Tuning an antibody Fv against the Treponema protease Prp

The starting design is an antibody Fv that sits with both chains against Prp, a ribosomal processing cysteine protease from Treponema. All structures here are computed, and the effect of each swap is inferred from those predictions rather than measured.

Target sequence, possibly one domain of the protein: MTEVTLSCGRNGAVKTCEANGHACSSRKGSDVVCAAVSALLKTAMLVLSHTENVAFDADVSARGKLAFRADMQENLGGPDKIEAESRLRCVADFIRSGVSSVSDEYPGYVLLRENTIG

Starting design: VH: QVQLQQSGPGLVKPSQTLSLTCGISGDSISSDDVAWNWLRQSPSRGLEWLGRTYYRSSWRNDYAVSMKSRITINPDTSRNQFSLQLNSVTPEDTAVYYCARGLNLRDFLDLYVFDVWGRGTLVTVSS VL: QSVLTQPPSASGTPGQRVTISCSGSSSSMGVMFINWYQQVPGKPPKLLIYYNKDRPSGVSDRFSGSKSGTSASLAISGLQSEDEADYYCEAQDLLLNEDVFGGGTKLTVL

The two are predicted to dock like this:
């Protein structure tokens, strides 16, 4: 089973995302689900890494889980803060909608967990 | 224990095709979670990844953009080996050529590490 | 030019800690997982660190890796004469499905 944990701030902005599951090349026969989730998360990471006023980092946890985080720059205000928050909410919505769509199509293969931080 | 055995000529004339072969023992060329790579190393350019071949429901190739017009990497499943062909070589293609296994240790992303290397083959491109 | 930039050389004395950097653009480093290779003269590269920080079995815990922002680092603690080698960082570019190497760092143990 593939598990995706999405954590957002109270404003809906993505903060962290963690995922585990089979690699796209897995022999387990869930390659379609793994490929779909991988494409969604890879795209989210690329968008976040190119987002102005947002610090982005990705790593592999000790258990081999993909983990990434996004933070707005400190002391960001005015229009720049509004724009960054809007983009971070959009990415959260993208991950949620994409993973939920895969879960609906392949019941029992994907679990989305959501948390609110702060 | 996985081992890679390289073979092929060490001298190639300009404008000709460089051809190398890498035999695999201790693993199958069709194994999941692996890719089979060619790389090269020269004093002027350092280490360069050239391309890979791998099986994911079908045979696939990834080639470095700089090499795409000249390179072919082919698997040979019956001999458990893979080849490099580099067309239209120039003296700038003089290098030590390596084959390497790329192992995917990640569940979601095709991120390869080169965990097993061949011994290297010096190929000189000279008249 | 290389997408990944390393200092051409580094040095230290036995017992010290030495750090070798690997830098890229802020946008590309954030989506890269950095691997490190050690190359002793006359031999092929050997995998030392993968996915920013993990060690293969058989690699001493004197070697550690990290990544933050636009930079990744290989640290060697308790420096020994046999650590004298060339060190390369490498990453796969997620957009192009290409692997890229840094220019390498020659480590001298004084």
């Amino acid at each position: 089973m593939t598990e995706v944990t999405l954590s957002c701030g109270r404003n809906g902005a993505v903060k962290t995302c963690e995922a585990n599951g089979h690699a796209c090349s897995s022999r387990k026969g869930s390659d379609v689900v793994c490929a779909a989730v991988s494409a969604l998360l890879k795209t989210a990471m690329l968008v976040l890494s190119h987002t102005e006023n947002v610090a982005f980092d990705a790593d592999v946890s000790a258990r081999g889980k993909l983990a990434f985080r996004a933070d707005m720059q400190e002391n960001l205000g005015g229009p720049d803060k509004i724009e960054a928050e809007s983009r971070l909410r959009c990415v959260a919505d993208f991950i949620r909608s994409g993973v939920s769509s895969v879960s609906d199509e392949y019941p029992g293969y994907v679990l989305l967990r959501e948390n609110t931080i702060g | 224990q996985v081992q890679l055995q390289q073979s092929g000529p060490g001298l190639v004339k300009p404008s000709q095709t460089l051809s190398l072969t890498c035999g695999i023992s201790g693993d199958s060329i069709s194994s999941d979670d692996v890719a089979w790579n060619w790389l090269r190393q020269s004093p002027s350019r350092g280490l360069e990844w050239l391309g890979r071949t791998y099986y994911r429901s079908s045979w696939r190739n990834d080639y470095a953009v700089s090499m795409k017009s000249r390179i072919t990497i082919n698997p040979d499943t019956s001999r458990n080996q893979f080849s490099l062909q580099l067309n239209s070589v120039t003296p700038e293609d003089t290098a030590v050529y390596y084959c390497a296994r790329g192992l995917n240790l990640r569940d979601f992303l095709d991120l390869y590490v080169f965990d097993v290397w061949g011994r290297g083959t010096l190929v000189t491109v000279s008249s | 030019q290389s997408v990944l930039t390393q200092p051409p050389s580094a040095s230290g004395t036995p017992g010290q800690r030495v750090t070798i950097s690997c830098s890229g653009s802020s946008s590309s480093m954030g989506v890269m997982f950095i691997n490190w290779y050690q190359q002793v003269p006359g031999k092929p590269p050997k995998l030392l660190i993968y996915y920013n920080k993990d060690r293969p079995s058989g690699v001493s815990d004197r070697f550690s890796g990290s990544k933050s922002g636009t930079s990744a680092s290989l640290a060697i603690s308790g420096l020994q004469s046999e650590d004298e080698a060339d060190y390369y960082c490498e990453a796969q570019d997620l957009l192009l499905n290409e692997d890229v190497f840094g220019g390498g760092t020659k480590l001298t143990v004084l």

Numbering runs sequentially along each chain, without an antibody scheme, and binder residues are marked heavy or light. In CDR-H3, heavy Phe108 rests against target Ala19, Gly21 and Val37, and heavy Leu109 against target Lys42 and Leu66. Light Val31 meets target Met45, Leu46 and Phe56. Heavy Arg106, light Phe33 and light Tyr51 gather around Val60 on a target strand, while light Lys53 pairs with neighbouring target Asp59. Each design is compared with the best so far, the incumbent, and a swap is carried forward only if it improves on it.

The first design, heavy p.Asp33Asn, removes a CDR-H1 charge that forms a salt bridge with target Arg27. Predicted binding is on par with that of the incumbent. The asparagine only grazes target Ser25, so the lost bridge probably contributes little, as is common for charge pairs exposed to water.

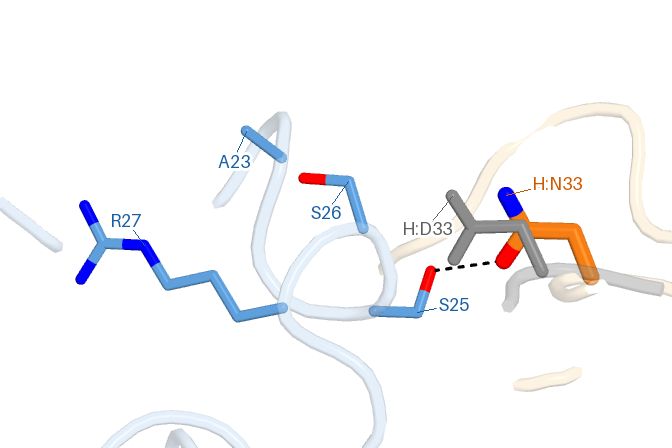
Heavy p.Asp33Asn near target Ser25 and Arg27, with the old side chain gray, the new one orange and target residues blue. Dashes in these pictures mark polar contacts in a single prediction; only those that persist from model to model count as bonds in the text.

Light p.Leu94Asp puts an acid in CDR-L3, where leucine brushes target Lys42 and Met45. The predicted affinity trails that of the incumbent. The aspartate cannot be placed reliably, but the cost of stripping water from its charge may outweigh any attraction to the lysine.

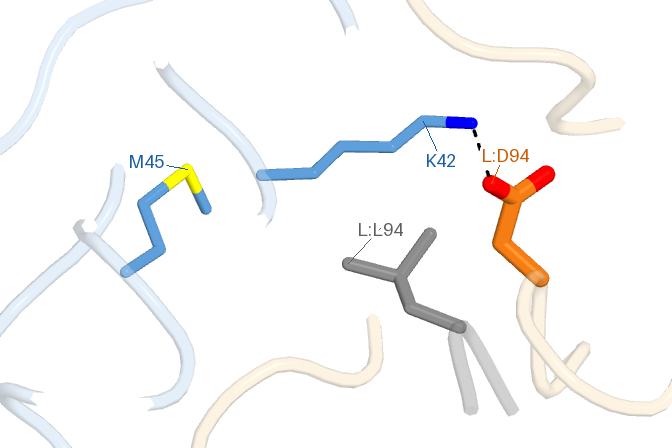
Light p.Leu94Asp with target Lys42 and Met45.

Light p.Tyr51Leu replaces a CDR-L2 ring that leans on target Val60. This variant is predicted to engage the target about as strongly as the incumbent does. Leucine meets the same valine, suggesting that a nonpolar surface is enough here.

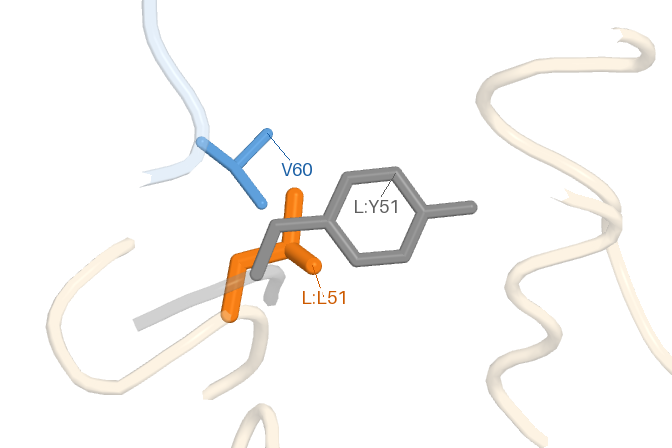
Light p.Tyr51Leu beside target Val60.

Light p.Phe33Tyr adds a hydroxyl to the CDR-L1 ring lying along target Ala58, Asp59 and Val60. Modelled in complex with the target, the variant is seemingly a weaker binder. No dependable placement emerges for the tyrosine, so it is only a guess that the hydroxyl lacks room or a partner.

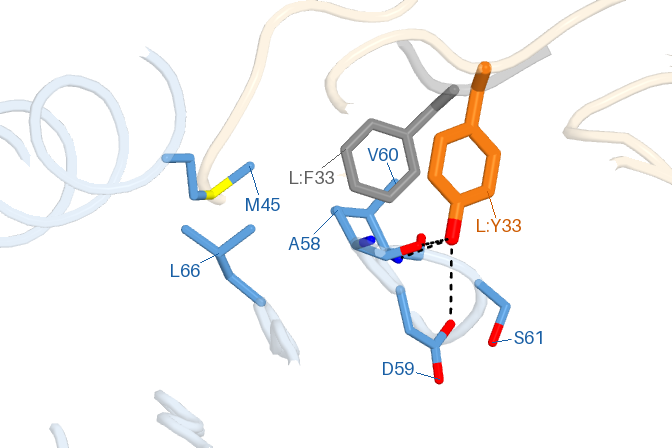
Light p.Phe33Tyr with target Met45, Ala58, Asp59 and Val60.

Light p.Phe33Leu trades the same ring, on the same target strand, for a smaller branched side chain. Computed binding is worse than that of the incumbent. The leucine's position is also uncertain. Taken with the tyrosine result, this suggests that the site prefers a side chain both flat and wholly nonpolar.

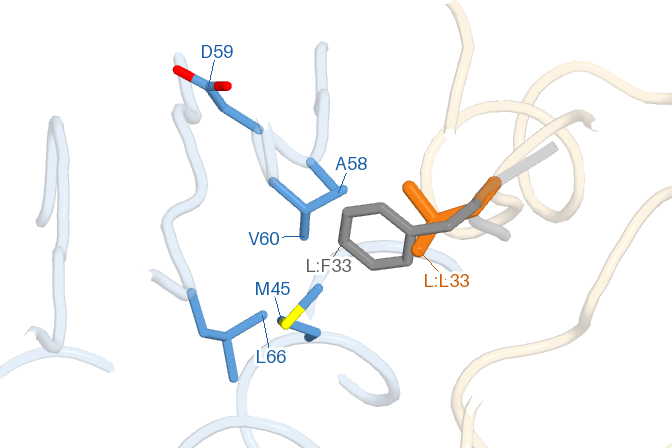
Light p.Phe33Leu with target Met45, Ala58, Asp59, Val60 and Leu66.

Light p.Leu95Lys introduces a positive charge in CDR-L3, where leucine rests on Leu46 of a target helix. The predicted affinity exceeds that of the incumbent, and this design takes its place. Lysine only skims target Leu46, so the contacts do not explain the gain. Perhaps the position is exposed enough to suit a polar residue.

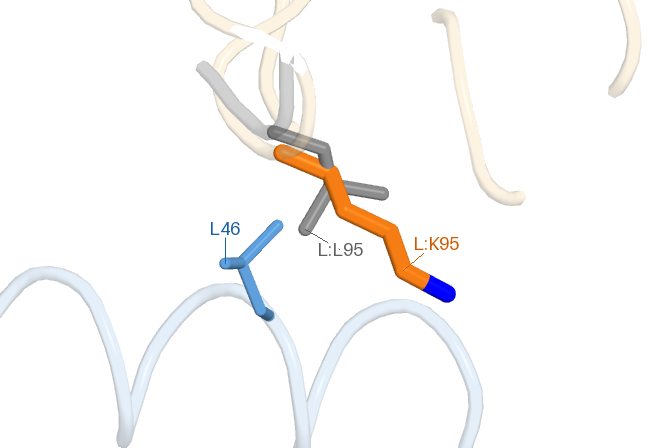
Light p.Leu95Lys beside target Leu46.

Heavy p.Phe108Trp enlarges a CDR-H3 ring. In the incumbent, the phenylalanine contacts target Thr2, Ala19, Asn20, Ser38 and Leu66, and its backbone hydrogen-bonds to that serine. The variant is predicted to engage the target more strongly, and it becomes the incumbent. Tryptophan reaches target His22, Val37 and Lys65, keeps most of the earlier packing, and hydrogen-bonds to the backbone of target Gly64. Its broader ring and NH donor plausibly help, at least with the loop as it stands.

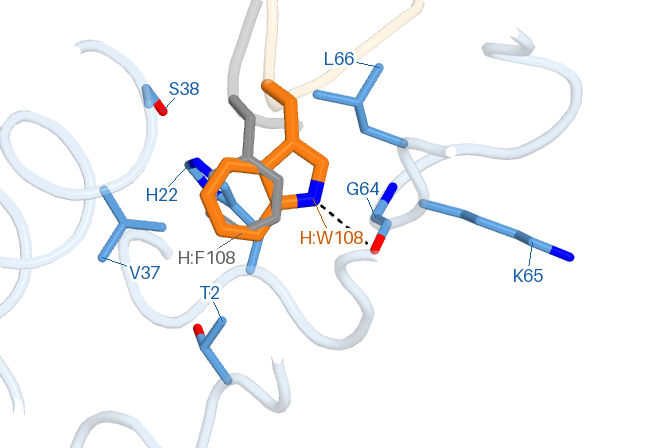
Heavy p.Phe108Trp among target Thr2, His22, Val37, Ser38, Gly64, Lys65 and Leu66.

Heavy p.Leu111Phe puts a ring in place of a CDR-H3 leucine that sits against target Val60. In the modelled complex, this variant is seemingly a far weaker binder than the incumbent. The phenylalanine has no trustworthy placement. Several binder side chains already surround that valine, so a larger, stiffer one may crowd them.

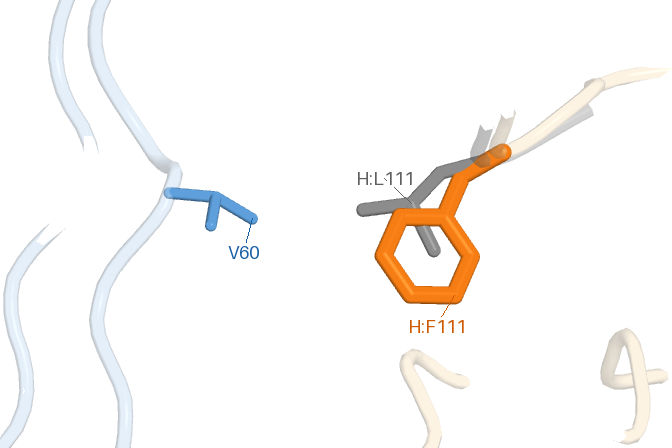
Heavy p.Leu111Phe beside target Val60.

Heavy p.Arg106Gln shortens and neutralizes a CDR-H3 residue that contacts target Val60 and Ala62 and hydrogen-bonds to the backbone of target Val60 and Ser61. Predicted binding is better than that of the incumbent, so the swap is kept. Glutamine stays against target Val60 and bonds to the backbone of target Ser61 and Lys65. Elsewhere, heavy Leu109 regains target Leu66 and light Lys53 regains its salt bridge with target Asp59, while heavy Trp108 loses target Lys65. An amide can both donate and accept hydrogen bonds, which may suit this stretch of backbone and let its neighbours settle.

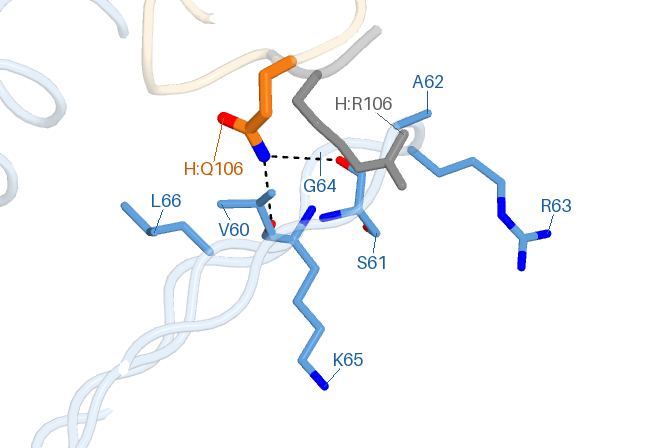
Heavy p.Arg106Gln along target residues Val60 to Leu66.

Heavy p.Trp108Phe restores the original ring, now alongside heavy Gln106. The tryptophan it replaces contacts target Thr2, Ala19, Cys34, Val37, Ser38 and Leu66 and bonds to the backbone of target Gly64. The expected affinity roughly equals that of the incumbent, so tryptophan stays. Phenylalanine fills much the same site, touching target Gly64 without the hydrogen bond. Target Ser61 gains a contact with light Tyr51 and loses its bond to heavy Gln106. Tryptophan's earlier advantage thus seems to depend on the surrounding loop, and its extra bond appears dispensable here.

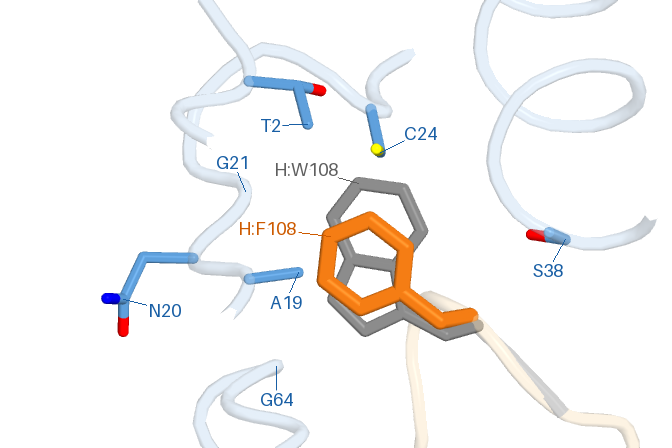
Heavy p.Trp108Phe among target Thr2, Ala19, Asn20, Gly21, Ser38 and Gly64.

Light p.Val31Leu lengthens a CDR-L1 side chain that now touches target Met45 and Phe56. The variant is predicted to engage the target about as strongly as the incumbent does. Leucine adds target Leu46 and Ser49, and light Gly30 gains a backbone bond to target Ala58. However, heavy Leu109 shifts from target Leu66 to Met45, light Phe33 loses that methionine, and light Leu94 loses its backbone bond to target Lys42. The gains and losses may cancel.

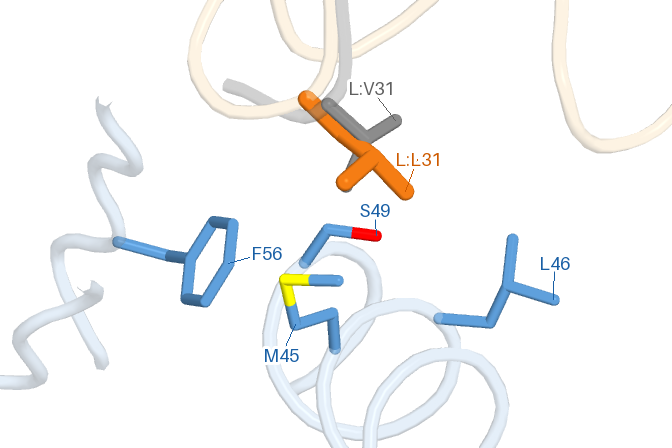
Light p.Val31Leu with target Met45, Leu46, Ser49 and Phe56.

Heavy p.Asp107Glu extends a CDR-H3 acid that makes only glancing contacts, including with target His22, Arg63 and Gly64. Modelled with the target, the variant seems no different from the incumbent as a binder. Glutamate settles against target Gly64, but heavy Trp108 loses its packing against target Ser38, possibly an even trade.

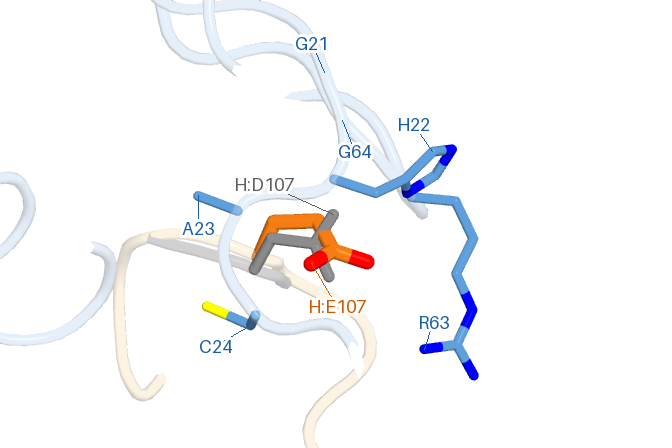
Heavy p.Asp107Glu near target Gly21, His22, Cys24, Arg63 and Gly64.

Light p.Asp99Ser removes a CDR-L3 charge that has no consistent contact with the target. Predicted binding is on par with that of the incumbent. Serine finds no lasting partner either, which is probably why the swap matters so little.

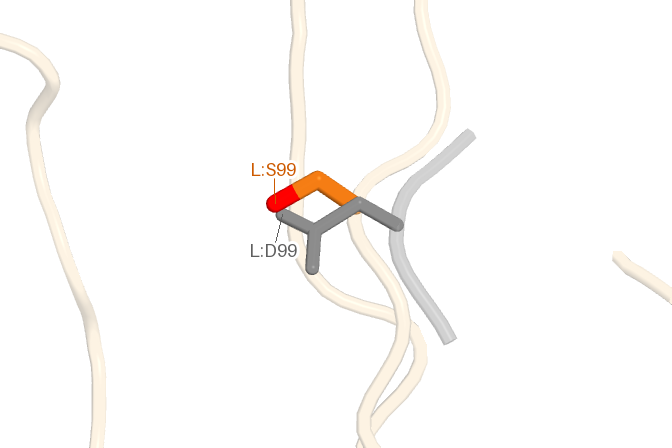
Light p.Asp99Ser, with no target residue near enough to be drawn.

Light p.Phe33Tyr is now made on the current incumbent, where the ring touches target Met45 as well as Ala58, Asp59 and Val60. The predicted affinity trails that of the incumbent. Tyrosine keeps only a faint contact with target Val60, although light Tyr51 picks up target Ser61. The hydroxyl likely keeps the ring from seating along the strand, consistent with the earlier tyrosine result.

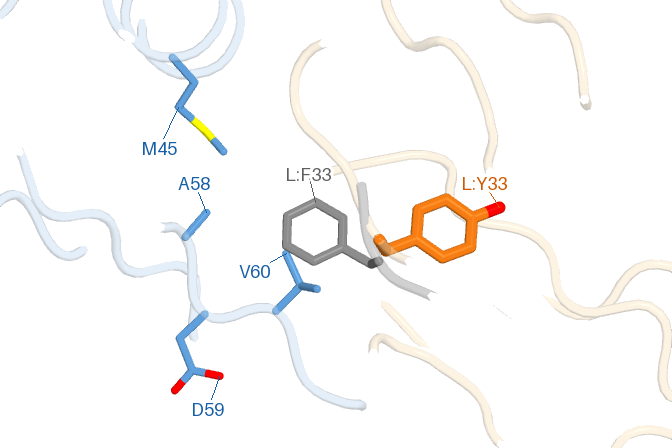
Light p.Phe33Tyr beside target Met45, Ala58, Asp59 and Val60.

The best design overall carries light p.Leu95Lys, heavy p.Phe108Trp and heavy p.Arg106Gln. It is predicted to bind far better than the starting design, though confidence in its modelled interface is only moderate.

Final design: VH: QVQLQQSGPGLVKPSQTLSLTCGISGDSISSDDVAWNWLRQSPSRGLEWLGRTYYRSSWRNDYAVSMKSRITINPDTSRNQFSLQLNSVTPEDTAVYYCARGLNLQDWLDLYVFDVWGRGTLVTVSS VL: QSVLTQPPSASGTPGQRVTISCSGSSSSMGVMFINWYQQVPGKPPKLLIYYNKDRPSGVSDRFSGSKSGTSASLAISGLQSEDEADYYCEAQDLKLNEDVFGGGTKLTVL

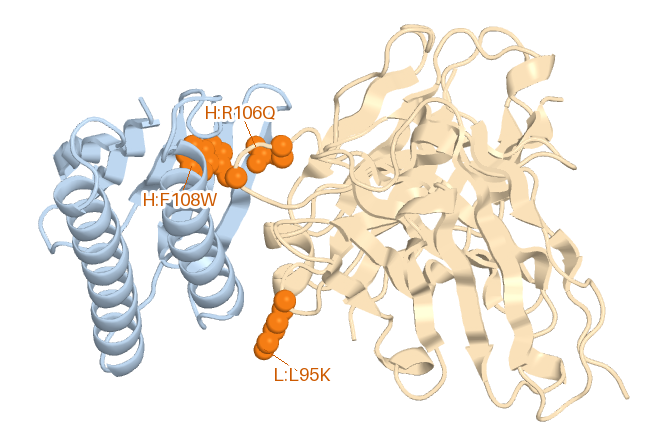
The whole final complex, with the target pale blue, the binder pale orange and the side chains that differ from the start as orange spheres.

The predictions favor a binder that grips Prp with both CDR-H3 and the light chain. Heavy 108 holds an aromatic ring among target Ala19, Val37, Ser38 and Leu66, with tryptophan and phenylalanine comparable once heavy 106 is glutamine. That neutral amide, bonding to the target backbone, is preferred to arginine. Around target Val60, the favored residues are leucine at heavy 111, phenylalanine at light 33 and either tyrosine or leucine at light 51. Valine or leucine serves at light 31, and lysine is preferred to leucine at light 95 for unclear reasons. Heavy Leu109 and the salt bridge from light Lys53 to target Asp59 also belong to the modelled interface, though no swap tests them.

The swaps tried at heavy 33, heavy 107 and light 99 make little predicted difference. What the predictions disfavor is aspartate at light 94, tyrosine or leucine at light 33 and, above all, the bulk of phenylalanine at heavy 111.